Side-chain swaps in a minibinder against mannitol-1-phosphate 5-dehydrogenase

The target was mannitol-1-phosphate 5-dehydrogenase from Enterobacteriaceae.

Target sequence: MKALHFGAGNIGRGFIGKLLADAGIQLTFADVNQVVLDALNARHSYQVHVVGETEQVDTVSGVNAVSSIGDDVVDLIAQVDLVTTAVGPVVLERIAPAIAKGLVKRKEQGNESPLNIIACENMVRGTTQLKGHVMNALPEDAKAWVEEHVGLSIPPLTASCRLRLLQPTIRWK

Starting binder: QHIDFDSYIFRVPKLSDNDYDYDDDDYEYVDDDDGDDNYVTVKLKPNYIRRVYYLIMSVIRLMKQ

Backbone model:
Amino acid sequence: MKALHFGAGNIGRGFIGKLLADAGIQLTFADVNQVVLDALNARHSYQVHVVGETEQVDTVSGVNAVSSIGDDVVDLIAQVDLVTTAVGPVVLERIAPAIAKGLVKRKEQGNESPLNIIACENMVRGTTQLKGHVMNALPEDAKAWVEEHVGLSIPPLTASCRLRLLQPTIRWK
Amino acid sequence: QHIDFDSYIFRVPKLSDNDYDYDDDDYEYVDDDDGDDNYVTVKLKPNYIRRVYYLIMSVIRLMKQ
């Protein structure tokens, strides 16, 4: 199982990346900061120090990073099982064209495997807002295919029917 | 899983001078143990931890079925 995570900042590495890696998911980060990309790609690992009564050091391994700008994220979106984001409201709109291109490539390659896209953002219905941006960037002839094969809303149209069943227990606010 | 829903405080190496997250009410940078300029300490707020953890883990469980 493979994931692409947009946002290789402190939250992306220290929380979301650790969750995904602990679940046994092969993780690629996407970011615009080339210094961050180079650092991640130099060792393919990073440490997270979990602060508590004693400091525990966890190592997230087997990771790589690509630019959010360019063909690598487009190629990855055509192949991965999960896309997550922690980039903030401004950047969320800016990554949508790359996601749309990747979804078109996924369709053109005939990859009908379900893809889930989750915005891990502090926004009212962040995944729904991301869906709006992605749909606006899609060519008209790809929209129906994307709605069939991609879970982009909460509740999602395909895989997130089960997520809807869980929402009453997820509501921590 | 090592996630405490009441509190998650972590440190990660600073990878660049501009390596910080966007401004958000769901987390804060912690000032009280910073003696090392090569690390960033972050405290996630409980509502963010619960929402994101449950959402991610619920989707992962569905994908593994």

All structures and binding changes here were computed from predicted interfaces, and none was measured.

Bearing p.Asp19Met and p.Tyr27Phe, the binder was predicted to bind more strongly than the start. It became the reference, the best design so far, on which further swaps were made. Loop residue 19 gave up a salt bridge to target Arg13 and instead packed against that arginine and Gly9. Strand residue 27 still touched target Ile11, a nonpolar contact that needs no hydroxyl. Neither swap could be credited alone.

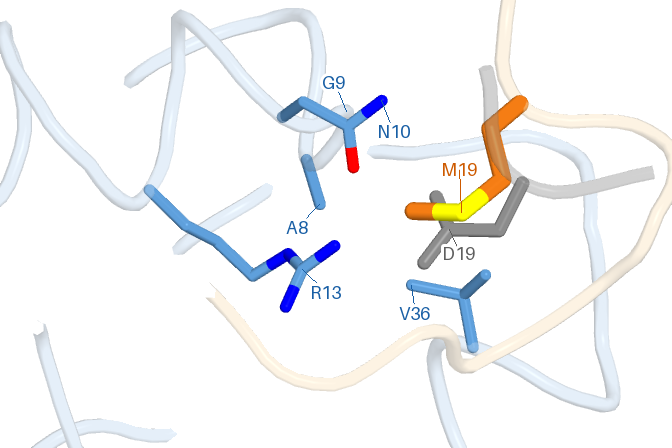
The p.Asp19Met swap beside target Gly9, Asn10 and Arg13, with the old side chain gray, the new one orange and target residues blue. Only one of the repeated predictions is pictured each time, with dashes for its possible hydrogen bonds; the text goes by what most predictions agree on, which may be fewer bonds.

Carrying p.Tyr8Phe and p.Asn18Glu, the modelled complex appeared about as stable as the reference, which stayed. Without its hydroxyl, strand residue 8 lost a hydrogen bond to the backbone of target Gly14, but the ring kept Phe15 and Val50 and added Lys18. That bond therefore seemed dispensable. Binder residue 18 made no lasting contact in either form.

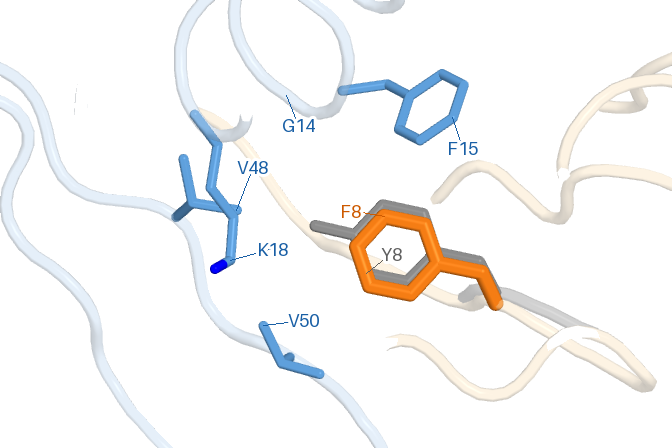
The p.Tyr8Phe swap near target Gly14, Phe15, Lys18 and Val50.

Given p.Tyr8Phe, p.Asp25Phe, p.Leu44Ala and p.Ile49Glu, the model expected greatly diminished binding. The pose shifted, and the short alanine lost the contacts that strand residue Leu44 had made with target Ile11 and Phe15. Helix residue Glu49 put a charge against that same target phenylalanine, while binder Phe25 only grazed the surface. With the swap at 8 already tolerated, disturbed packing around target Phe15 was a plausible cause.

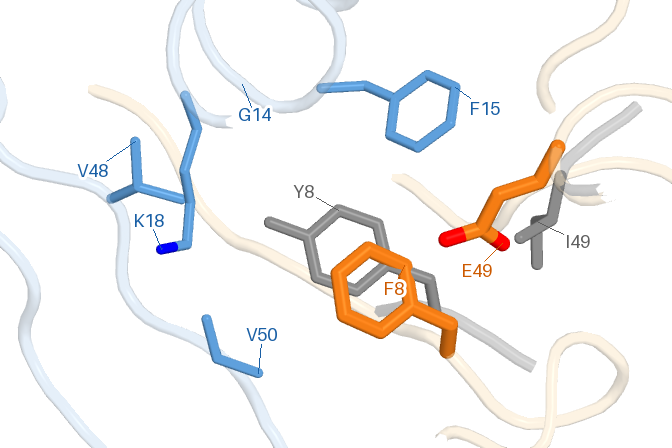
The p.Tyr8Phe and p.Ile49Glu swaps with target Gly14, Phe15 and Val50.

The mutant with p.Ile9Arg, p.Tyr22Asp and p.Asn47Thr was classed as reducing predicted affinity. Binder residue 9 kept its strand pairing with target Val51, a backbone interaction that most side chains can support, and residue 47 stayed clear of the interface. The likelier cost lay in the loop, where a small aspartate could not replace the ring of binder Tyr22 against target Val87 and Gly88.

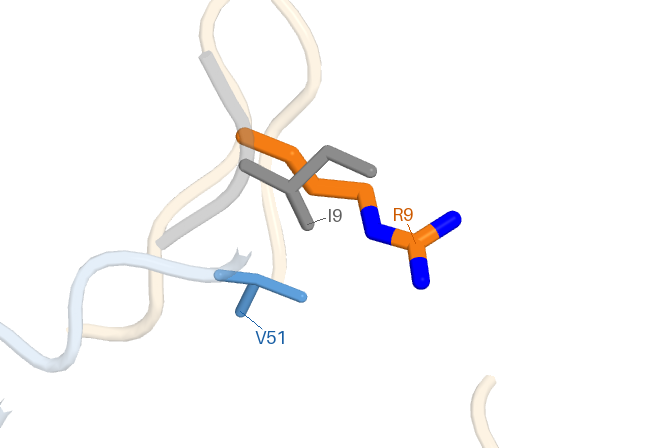
The p.Ile9Arg swap beside target Val51.

A variant with p.Ser16Ala, p.Leu55Arg and p.Lys64Arg was built next. It was the stronger binder in prediction and became the reference. Binder Ala16 settled against target Val35, which the serine had only brushed. In the helix, Arg55 kept the contacts with target Ile118 and Ile154, presumably through its long aliphatic stem, and Arg64 kept those with target Met1 and the Ala23 backbone. These modest changes did not single out a cause.

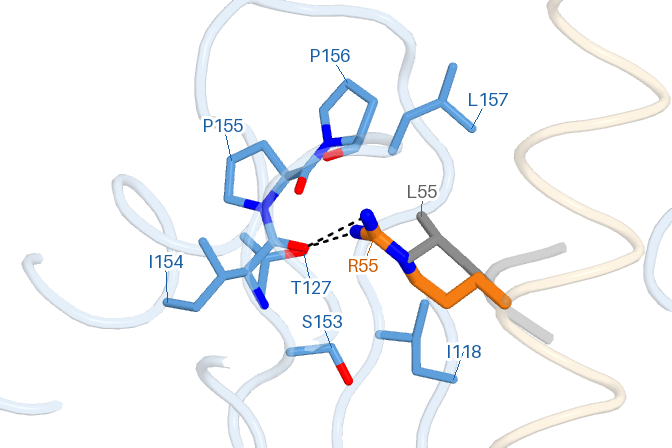
The p.Leu55Arg swap near target Ile118, Ser153 and Ile154.

Bearing p.Ala16Ser, p.Asp26His and p.Arg51Lys, the binder had essentially unchanged predicted strength, and the swaps were dropped. Binder Ser16 hydrogen-bonded to target Asn33, binder His26 to the target Glu121 backbone, and binder Lys51 leaned on target Met123. Such exposed hydrogen bonds compete with water, which may explain the lack of gain.

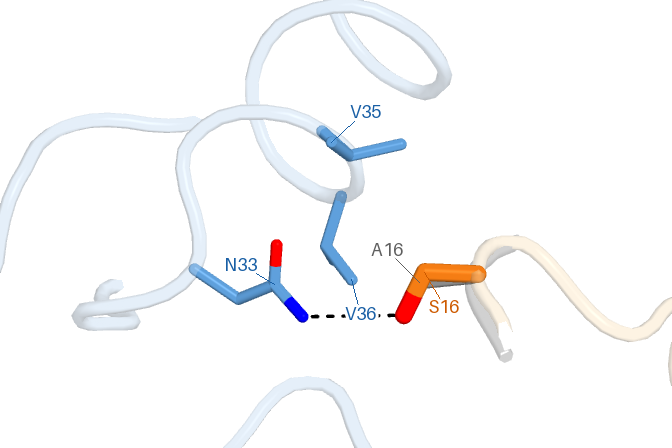
The p.Ala16Ser swap beside target Asn33, Val35 and Val36.

Carrying p.Met19Asp, p.Arg55Gln and p.Leu62Trp, the predicted complex appeared less stable than the reference. Binder Asp19 regained the salt bridge to target Arg13 but lost touch with Asn10 and Val36. The shorter Gln55 held target Ile118 and let go of Ile154, perhaps weakening the helix's grip. Binder Trp62 added packing on target Pro114 and Arg162, without rescuing the combination.

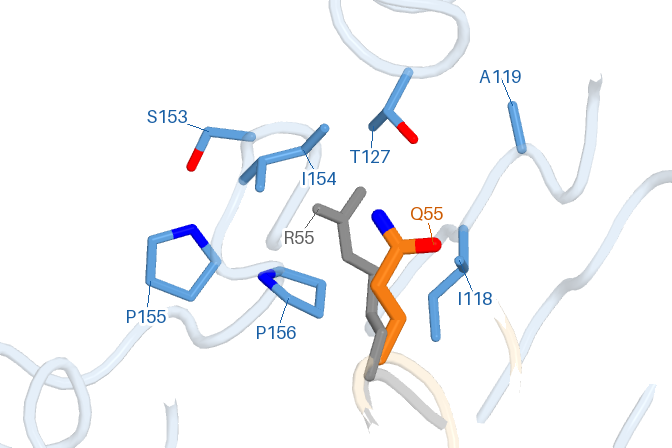
The p.Arg55Gln swap near target Ile118 and Ile154.

Given p.Phe10His and p.Tyr29Val, the model expected diminished binding. Binder Phe10, on the first strand, had nestled among target Asn10, Ile11, Gly14 and Val48. Histidine hydrogen-bonded to the target Asn10 backbone but lost Ile11 and Val48, suggesting that a polar ring suited this largely nonpolar site poorly. Binder residue 29 lost only a glancing contact.

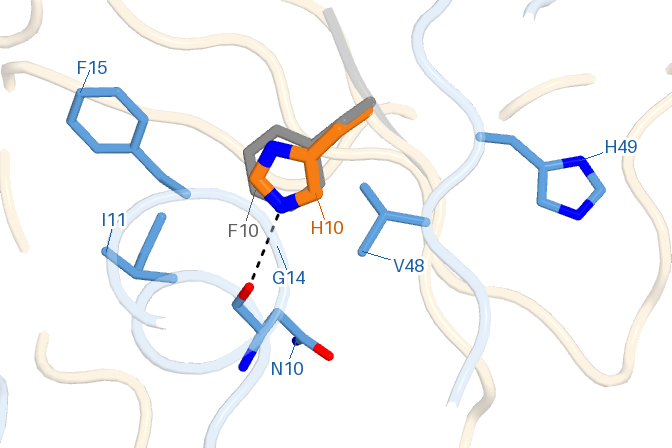
The p.Phe10His swap among target Asn10, Ile11, Gly14 and Val48.

With p.Ile3Met, p.Phe10Leu and p.Tyr22Arg, the mutant was classed as affinity-reducing in the model. Binder Leu10 remained hydrophobic but traded target Asn10 and Ile11 for Phe15 and Val50. Binder Arg22 abandoned the tyrosine's patch on target Ala86, Val87, Gly88 and Glu121, and Met3 lost a marginal contact. Either missing ring could have explained the decline.

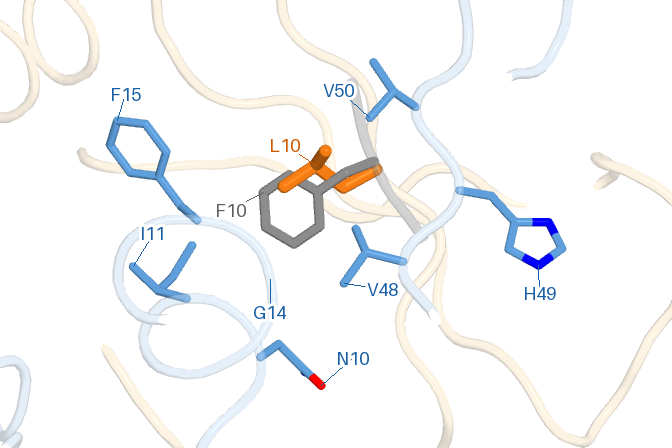
The p.Phe10Leu swap among target Gly14, Phe15, Val48 and Val50.

The p.Gln1Arg and p.Arg51Ile variant was built from the reference. It was predicted to be neither stronger nor weaker, and was set aside. The binder's first residue lost its hydrogen bonds to target Asp22, while helix residue Ile51 gained packing on target Met123 and Leu157. The effects either cancelled or were both small.

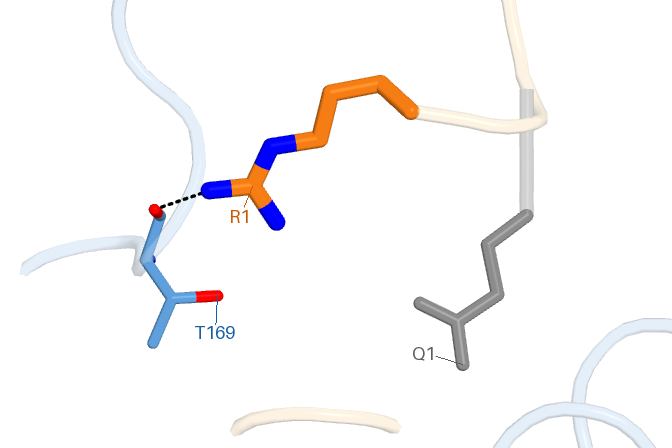
The p.Gln1Arg swap near target Thr169, with the old binder laid onto the new pose.

Bearing p.Phe10Thr and p.Leu44Lys, the binder was predicted to bind far less strongly. Binder Thr10 hydrogen-bonded to the target Gly14 backbone but no longer covered Asn10 or Ile11. Binder Lys44 left target Phe15 for Ile11, bringing a charge to a greasy surface. Both swaps removed hydrophobic side chains from the same region, probably compounding the damage.

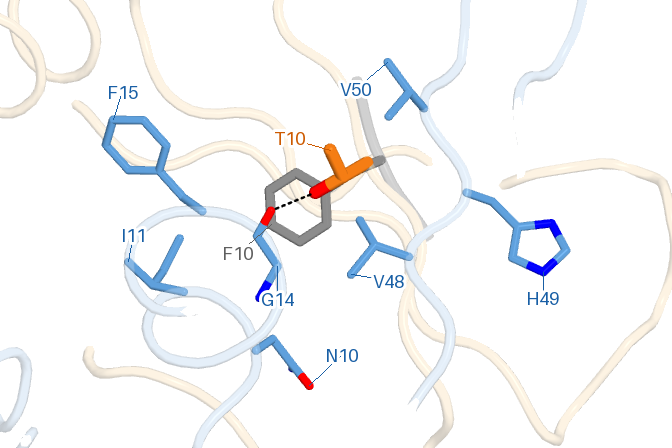
The p.Phe10Thr swap among target Gly14, Val48 and Val50.

Carrying p.Leu15Lys, p.Tyr29Arg, p.Leu44Val and p.Tyr53Leu, the modelled complex appeared far less stable. The binder could not be placed reliably, so its new contacts were unknown. In the reference, loop residue Leu15 had sat among target Arg13, Val36, Ala39 and Leu40, where lysine would meet nonpolar walls and a like charge. Binder Leu44 and Tyr53, both shortened here, had covered target Phe15 and Leu19, respectively. Any of these changes might have contributed.

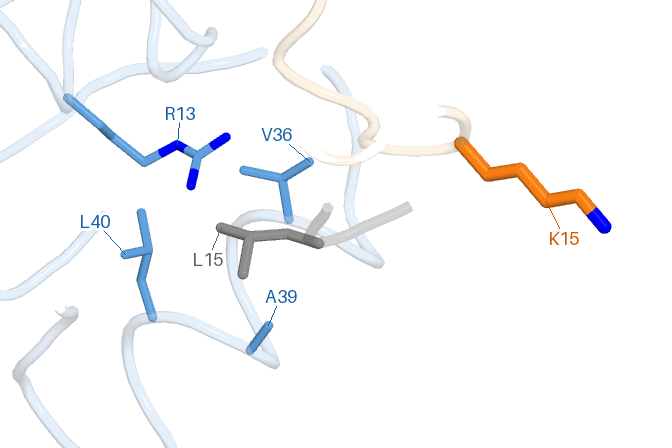
The p.Leu15Lys swap by target Arg13, Val36, Ala39 and Leu40, with the variant laid onto the earlier design's pose.

Given p.Leu44Ile, p.Ile49Glu and p.Met63Lys, the model expected roughly unaltered binding, and the reference stood. Binder Ile44, the same size as leucine, preserved the contact with target Phe15. Near the helix end, Lys63 hydrogen-bonded to target Ser113 and the Pro114 backbone. Tolerance of binder Glu49 here pointed to p.Leu44Ala as the likelier culprit in the third round.

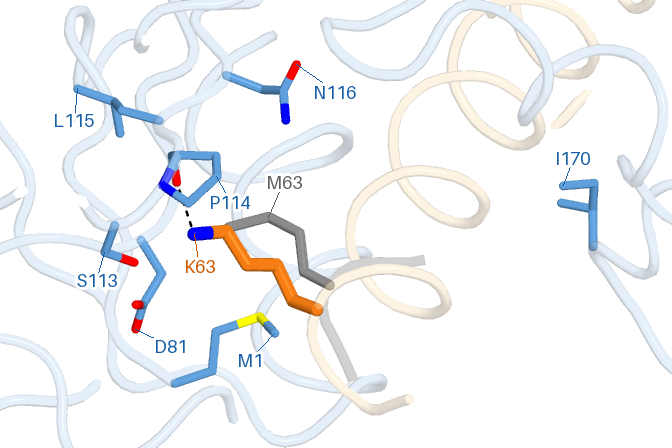
The p.Met63Lys swap near target Asp81, Ser113 and Pro114.

The mutant combining p.Tyr8Val, p.Asp21Ser, p.Tyr22Phe and p.Met63Asn fell into the class with reduced predicted affinity. Binder Phe22 kept the tyrosine's packing, but Ser21 lost the aspartate's hydrogen bonds to the target Asn10 and Ile11 backbone. Those residues lie at the start of a helix, where a carboxylate is typically well suited. Binder Val8 also left target Phe15 and Val50, and Asn63 left target Asn116, so blame could not be assigned cleanly.

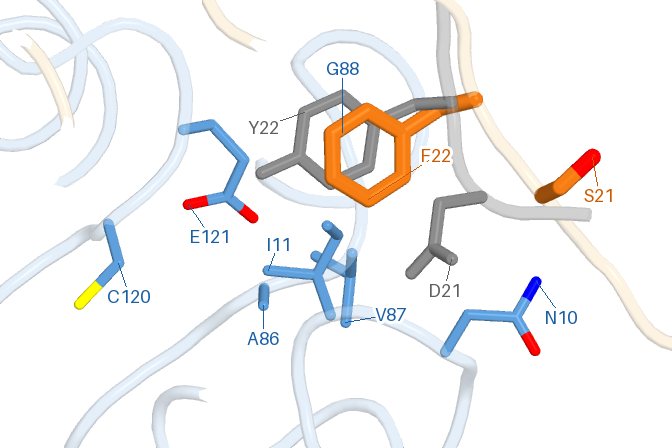
The p.Tyr22Phe and p.Asp21Ser swaps near target Asn10, Ile11, Val87 and Gly88.

A p.Phe10Trp and p.Ile60Val variant was made from the reference and was predicted to be much the weaker binder. Binder Val60 still touched target Ile25. Binder Trp10 kept most of the old contacts and added target Phe15, so contacts alone did not explain the loss. The larger ring may have crowded the site, as binder Asp21 lost a hydrogen bond to target Asn10.

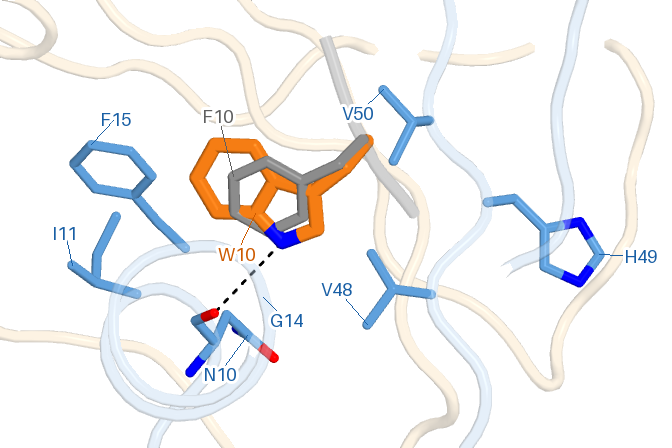
The p.Phe10Trp swap among target Asn10, Ile11, Gly14 and Phe15.

Bearing p.Phe5Leu, p.Met19Asp, p.Asp24Ser and p.Asn47Ser, the binder was predicted to bind more strongly and became the reference. Binder Asp19 restored the salt bridge to target Arg13, and binder Arg55 gained a hydrogen bond to target Ser153. The new residues at 5, 24 and 47 made no sustained target contact. Since p.Met19Asp had also featured in a weaker design, and its reverse in a stronger one, the salt bridge could not simply take the credit.

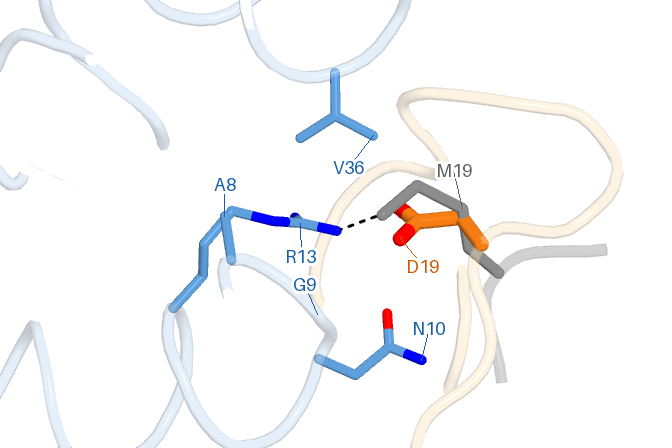
The p.Met19Asp swap beside target Asn10, Arg13 and Val36.

Carrying p.Arg11His, p.Asp19Asn and p.Leu44Trp, the predicted complex appeared far less stable than the reference. Binder His11 kept the strand pairing with target His49, while neutral Asn19 lost the salt bridge. Bulky Trp44 spread over target Asn10, Ile11 and Phe15, the pose moved, and binder Ile3 and Tyr8 came away from target Phe15. Overfilling at 44 seemed likely, particularly as an uncharged residue 19 had been tolerated before.

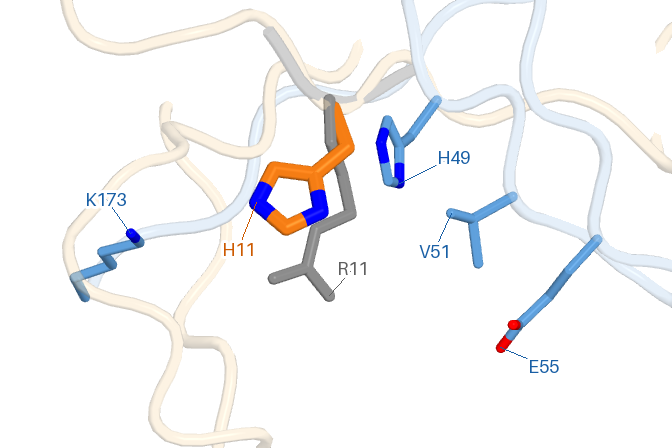
The p.Arg11His swap beside target His49 and Val51.

Given p.Ala16Trp and p.Arg64Asp, the model expected much the same binding, so neither swap was kept. Binder Trp16 merely skimmed target Asn33, Val35 and Val36. Binder Asp64 lost the hydrogen bond to the target Ala23 backbone and most of its hold on Met1. That such drastic swaps mattered so little suggested that both positions were peripheral.

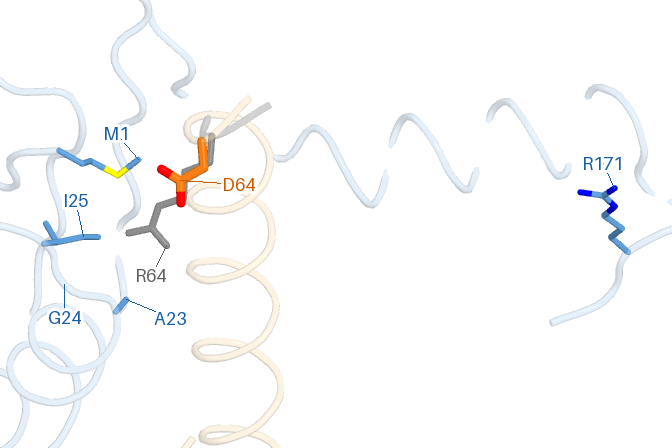
The p.Arg64Asp swap near target Met1 and Ala23.

The mutant with p.Tyr8Phe, p.Tyr29Trp and p.Arg64Phe was classed as lowering predicted affinity. Binder residues 8 and 64 lost hydrogen bonds to the target backbone, though each loss had been tolerated earlier. Binder Trp29 pressed onto target Asn10 and Ile11, while binder Phe10 lost its contact with that isoleucine. Crowding by the tryptophan was a possible, unproven explanation.

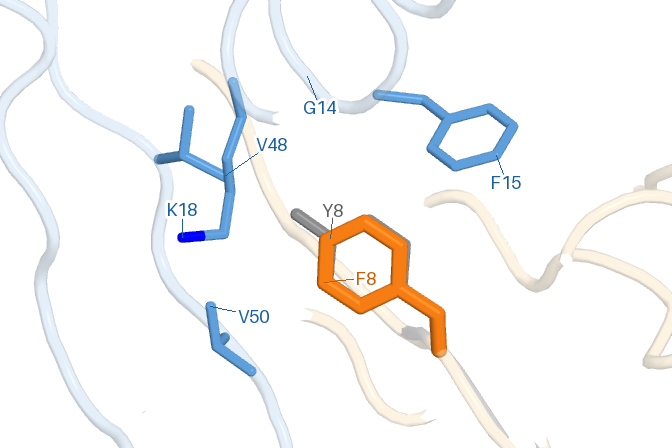
The p.Tyr8Phe swap beside target Phe15, Lys18 and Val50.

The best design was the reference from the sixteenth round, predicted to bind far better than the start through a confidently modelled interface. It carried p.Phe5Leu, p.Ser16Ala, p.Asp24Ser, p.Tyr27Phe, p.Asn47Ser, p.Leu55Arg and p.Lys64Arg.

Final binder: QHIDLDSYIFRVPKLADNDYDYDSDDFEYVDDDDGDDNYVTVKLKPSYIRRVYYRIMSVIRLMRQ

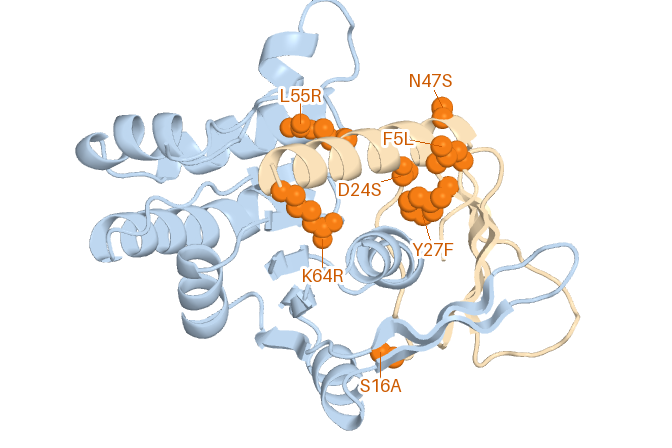
The whole final complex, with the target pale blue, the binder pale orange and side chains that differ from the start as orange spheres.

Although no swap was tested alone, the predictions favored a close hydrophobic fit around target Asn10 to Phe15. That meant phenylalanine at binder position 10, leucine or isoleucine at 44 and an aromatic ring at 8, with binder residues 9 and 11 pairing by backbone with target Val51 and His49. In the loop they favored Leu15 against target Val36 and Leu40, Asp21 at the target Asn10 and Ile11 backbone, and an aromatic residue 22 over target Val87 and Gly88. Along the helix, the best design laid nonpolar side chains on target Phe15, Leu19, Ile25 and Ile118, with binder Arg55 supplying both a long stem and a polar tip.

Binder position 19 accepted aspartate or methionine depending on context, and 16, 51 and 64 appeared forgiving. The predictions argued against replacing binder Phe10, shrinking, enlarging or charging residue 44, putting a charge at 15 or 22, and trading snug nonpolar packing for an extra hydrogen bond.